# Substitutions in a minibinder against a bacterial four helix bundle protein

The target is a bacterial four helix bundle protein.

Target sequence: MDFEQLDVWKRSARLSAELYRHFADSRDFGFKDQITRSGLSVPSNIAEGMARLTIRDRTKFLYIAKGSCAELRTQVYIGMEIGYIEREKGNLWVVETKNIAAMLTGLIRKQSDFG

Starting binder sequence: MSSSPYGFGGADMTDEDLEVLGSLFRKIAELKRSVDDDPEAIRAILDAQWSFFSEFVRLVSSGGASREDLERLADDAVAVARRAVRRARRR

All structures are computed, and all effects on binding are predicted from a model's rating of the interface rather than measured.

## Helix 1 and the loop before it

The first candidate is F8Q+F25E+A29K. Binder loop residue F8 has no consistent contact, while in helix 1, F25 packs against target F3, W9, P43, S44 and A47, and A29 against target E48. Predicted binding is much weaker, and the starting design remains the running best. The model cannot place the binder reliably. A charge in the largely nonpolar site of F25 is a plausible cause, although it is not tested alone.

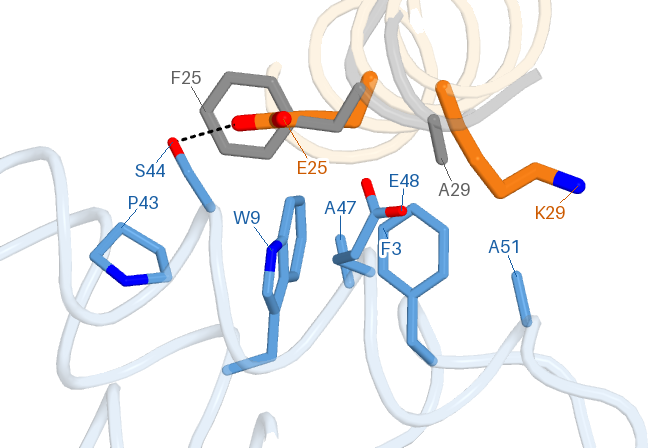
F25E and A29K near target F3, W9, A47 and E48, with old side chains in gray, new ones in orange and target residues in blue. Only one of the repeated predictions is pictured each time, with dashes for its possible hydrogen bonds; the discussion ignores those that don't recur across predictions.

In G10M+D12T+L21F, the binder's loop residues G10 and D12 start out grazing target R21, and its helix 1 residue L21 rests on target W9. This candidate is far inferior by the score. M10 finds no lasting partner, T12 brushes target R14 and E18, and F21 keeps W9 while adding A13. These contacts do not explain the loss.

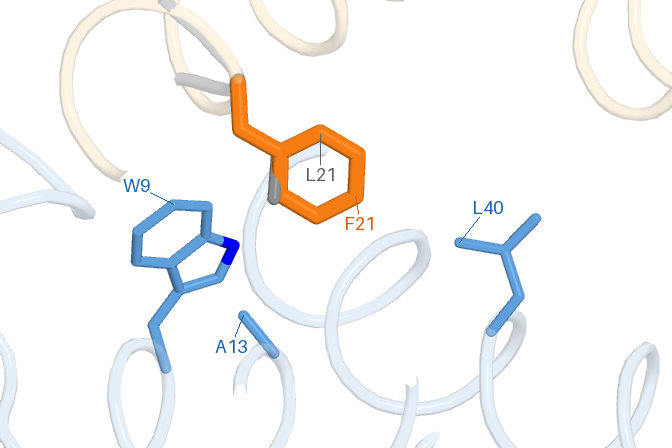
L21F beside target W9, A13 and L40.

## The two helices and their flanking positions

F53V replaces a helix 2 ring that lies against target S16, A17, Y20 and L40. Predicted affinity is essentially unchanged, and the substitution is not kept. V53 retains only Y20 and L40, while binder W50 gains hydrogen bonds to target Y20 and T36, and binder F8 reaches target E96. These gains may offset the smaller side chain.

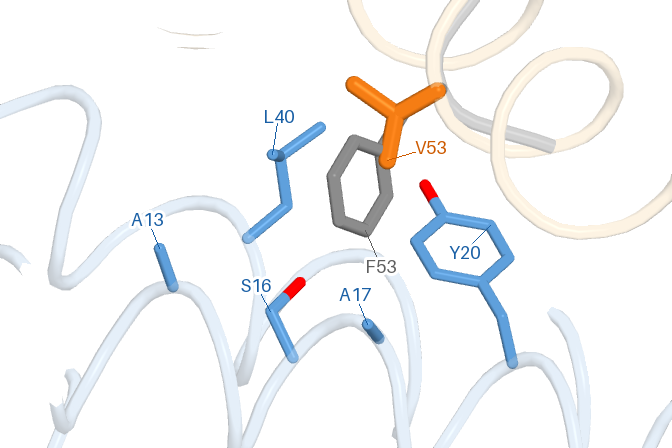
F53V with target S16, A17, Y20 and L40.

F25I alters the helix 1 residue seated among target F3, W9, P43, S44 and A47. Predicted binding is weaker. I25 touches only F3 and A47, which suggests that hydrophobicity is not enough: the site seems to need the reach and flat face of the ring.

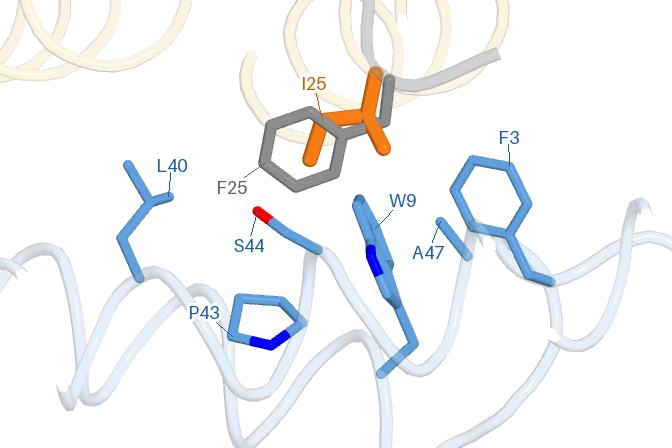
F25I among target F3, W9, P43, S44 and A47.

G10H+L18Q+L21W changes the binder glycine near target R21 and two helix 1 leucines, L18 on target W9 and K10, and L21 on W9. Predicted affinity is much lower, and no dependable binding arrangement emerges. A polar residue at 18, crowding at 21 or lost loop flexibility at 10 could each contribute.

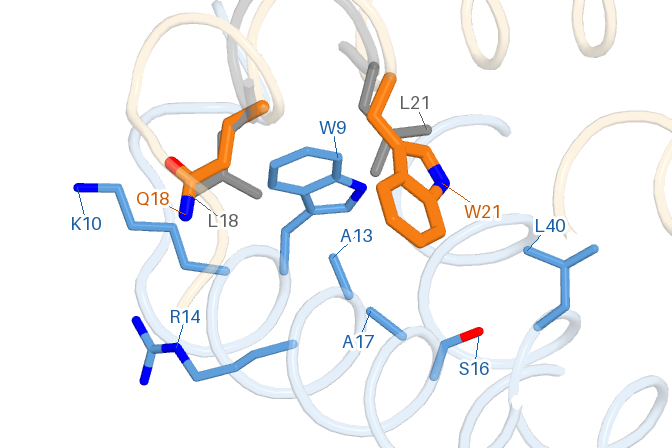
L18Q and L21W near target W9, K10 and A13.

L18Q+K32A+W50F affects both helices. Binder L18 covers target W9 and K10, K32 forms a salt bridge with target E48, and W50 lies against target R37 and L40. The result is far inferior by the score, again without a trustworthy placement. L18Q is shared with the previous candidate and is therefore suspect, but the lost charge pair and the altered ring may also matter.

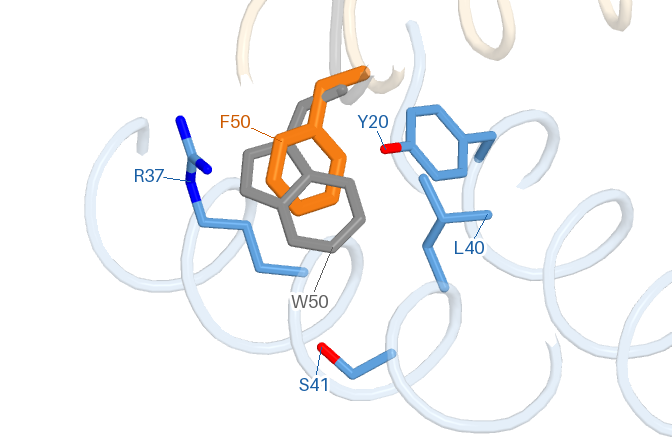
W50F beside target Y20, R37 and L40.

Next is D12E+D47E+Q49H. Binder D12 and D47 only skim target R21 and R37, respectively, while Q49 in helix 2 hydrogen bonds to target S44. Predicted binding holds level, so the starting design stays. Neither glutamate settles on a partner, and H49 merely brushes target L40 and S44. Binder W50 leaves L40, and the backbone of binder A11 gains a hydrogen bond to target R21. The Q49 hydrogen bond appears dispensable in this setting.

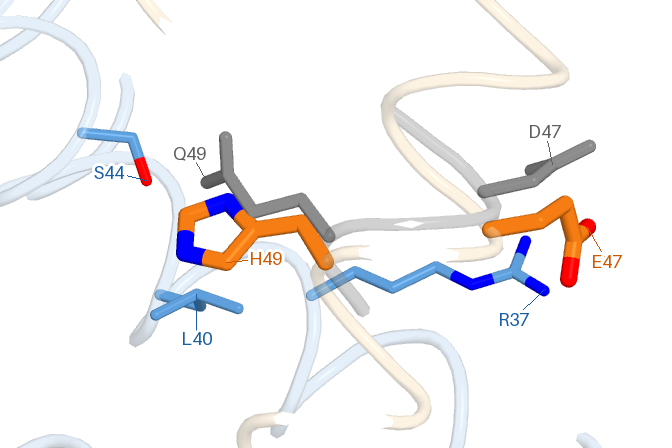
Q49H and D47E near target R37, L40 and S44.

D15H+F53L+S61D replaces the binder's salt bridge to target R14 (D15), its ring on target S16, A17, Y20 and L40 (F53), and a serine just within reach of target R21 (S61). Predicted affinity is sharply lower. H15 has no stable contact, L53 keeps only Y20, and binder M13 loses target A13, although D61 pairs with R21. Since valine is tolerated at 53, the missing acid at 15 is a reasonable suspect, but leucine's poorer packing cannot be excluded.

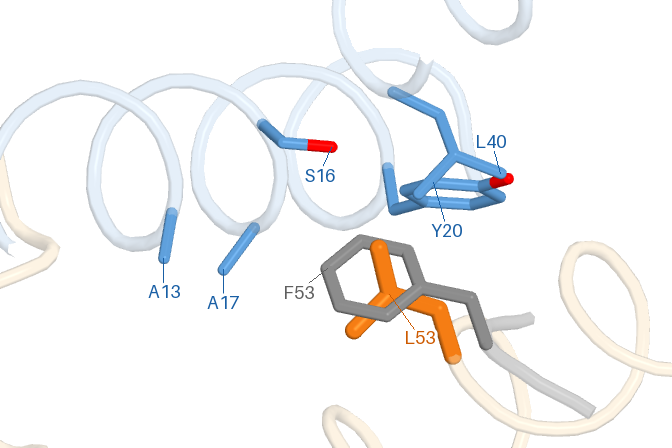
F53L with target S16, A17, Y20 and L40.

## The start of helix 1 and the face of helix 2

M13L+T14S+D15E spans the binder's junction of loop and helix 1. M13 packs on target A13, R14 and A17 and makes a backbone hydrogen bond to R14; T14 grazes that arginine, and D15 forms a salt bridge with it. Predicted binding is stronger, and this candidate becomes the running best. L13 keeps the hydrogen bond and the packing on R14 and A17, S14 remains marginal, and E15 pairs with both target K10 and R14. The longer acid may help by spanning two positive charges, although no substitution here is isolated. Binder D12 now sits near the like-charged target E18.

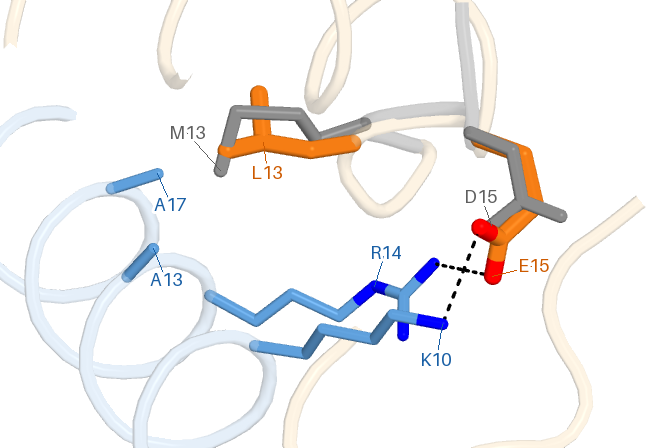
M13L and D15E beside target K10, A13, R14 and A17.

W50H follows in helix 2. In the running best, W50 hydrogen bonds to target Y20 and T36 and packs against Y20, D33, R37 and L40. Predicted affinity is higher, and the substitution is carried forward into a new running best. H50 keeps the hydrogen bond to Y20 and the packing on Y20 and R37. Binder Q49 now rests on target L40, while binder R33 approaches the like-charged target R52. A compact polar ring may suit this partly polar surface and leave room for Q49, but the contacts alone do not account for the gain.

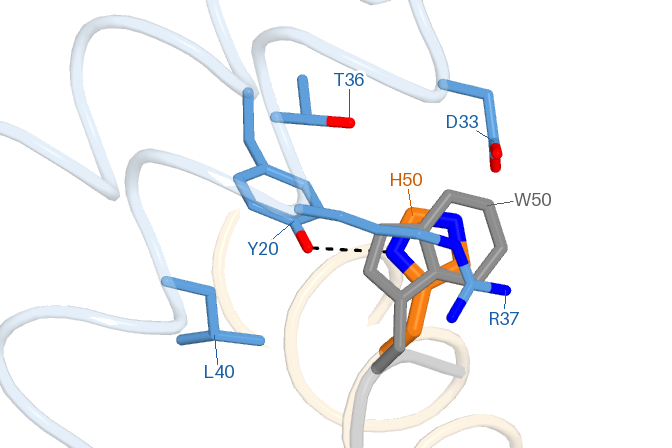
W50H among target Y20, D33, T36, R37 and L40.

## The loop and its combinations with helix 2

D12E lengthens the binder loop acid that lies close to target E18. Predicted binding is about the same, and the running best stands. E12 trades the like-charge contact for a salt bridge with target R14. That arginine already pairs with binder E15, so a second partner may add little.

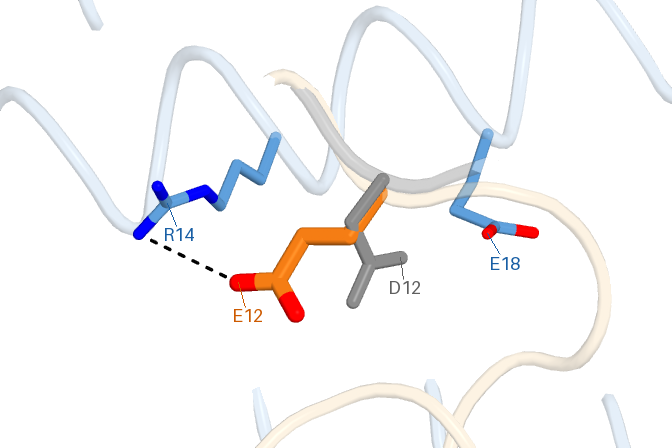
D12E with target R14 and E18.

D12E+S51D+F53V changes the same acid, a helix 2 serine with no regular partner, and the ring on target S16, A17, Y20 and L40. The candidate is comparable by the score and is not adopted. E12 packs on target R14, D51 stays unengaged, and V53 holds Y20 and L40. Binder F8 reaches target W93, while binder L21 loses target W9. Position 53 again seems able to spare its contacts with S16 and A17.

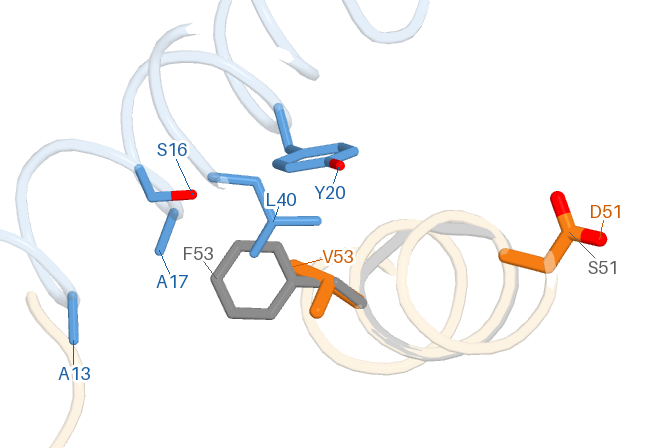
F53V and S51D, with target S16, A17, Y20 and L40.

A11P changes a binder loop residue whose backbone hydrogen bonds to target R21. Predicted affinity hardly moves, and alanine stays. P11 only skirts R21, implying that this bond contributes little or that a stiffer loop compensates for it.

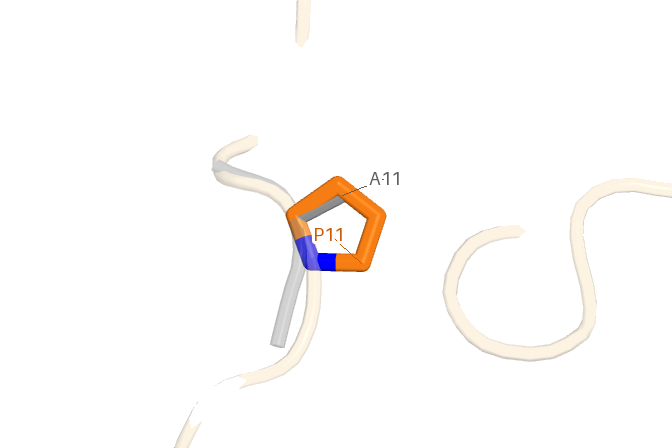
A11P, with no target residue close enough to be drawn.

In G10K+D12E+F53V, binder G10 begins at the edge of target R21, D12 near target E18, and F53 on its patch around target Y20. There is no clear change in predicted binding, and the running best is retained. K10 of the binder finds no partner, E12 packs and pairs with target R14, and V53 keeps Y20 and L40. Binder L21 again loses target W9. Glycine is evidently not required at 10, at least in this combination.

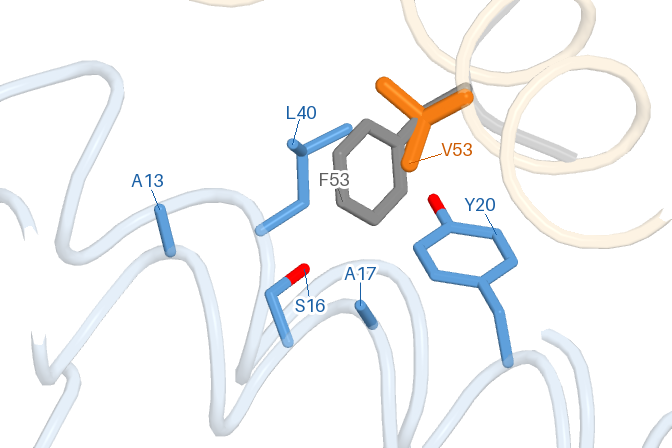
F53V near target S16, A17, Y20 and L40.

L13Y replaces a binder loop leucine that, in the running best, packs on target A13, R14 and A17 and hydrogen bonds to R14 through its backbone. The candidate is inferior by the score. Y13 preserves the hydrogen bond but packs only on A17. New contacts from binder F8 to target W93 and binder R26 to target D2 do not make up the difference. This site probably accommodates an aliphatic chain better than a rigid ring.

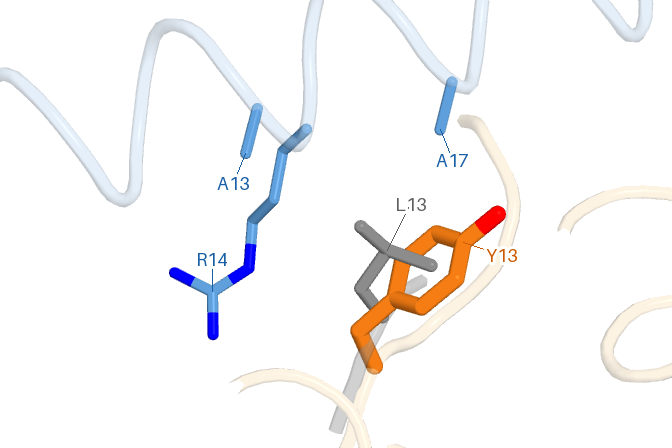
L13Y beside target A13, R14 and A17.

L46K puts a positive charge on a helix 2 position that lightly contacts target R37. Predicted affinity is similar, and the substitution is not kept. K46 remains just as peripheral, which probably explains the tolerance. Elsewhere, binder F8 settles on target L15 and E18 and binder R26 pairs with target D2, while binder Q49 leaves target L40 and binder R33 moves away from target R52.

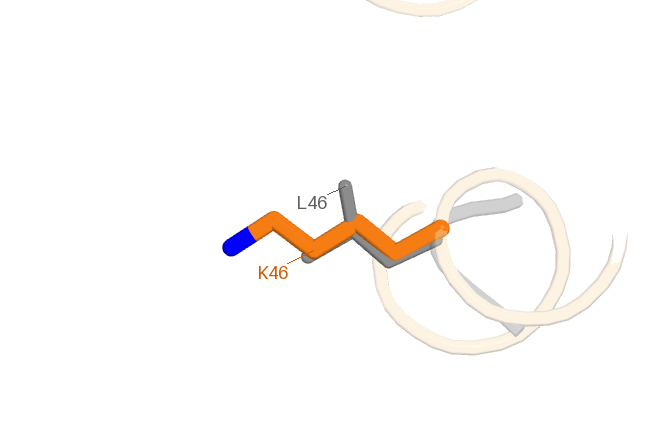
L46K, with no target residue near enough to be shown.

## What the target favors

The best design overall is M13L+T14S+D15E+W50H, with a confidently modelled interface and predicted binding much stronger than that of the start.

Final binder sequence: MSSSPYGFGGADLSEEDLEVLGSLFRKIAELKRSVDDDPEAIRAILDAQHSFFSEFVRLVSSGGASREDLERLADDAVAVARRAVRRARRR

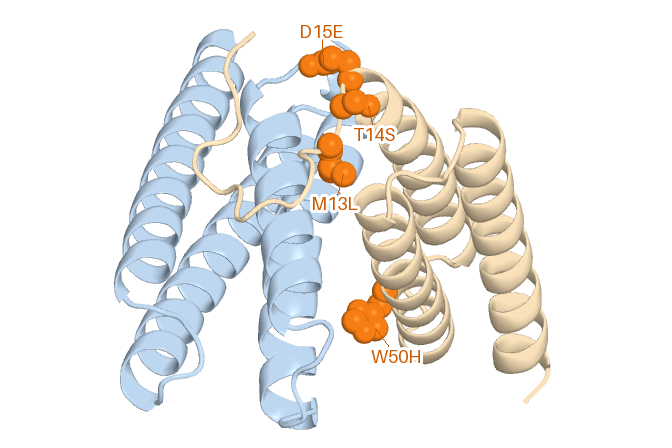
The whole final complex, with the target in pale blue, the binder in pale orange and the side chains that differ from the start as orange spheres.

On helix 1, the predictions favor phenylalanine at 25, against target F3, W9, L40, P43 and A47. Leucines at 18 and 21 cover target W9, and K32 pairs with target E48, although these three are changed only in combinations. Near the loop, an aliphatic residue at 13 and a glutamate at 15 suit the target's A13, A17, K10 and R14.

On helix 2, histidine is favored over tryptophan at 50, beside target Y20 and R37. Phenylalanine or valine serves at 53, both reaching target Y20 and L40, and V57 packs nearby on A17, Y20 and R21.

The predictions argue against isoleucine at 25 and tyrosine at 13 and, less directly, against a charge at 25, a polar residue at 18 or loss of the acid at 15. Peripheral changes such as A11P, D12E and L46K are tolerated but bring no predicted gain.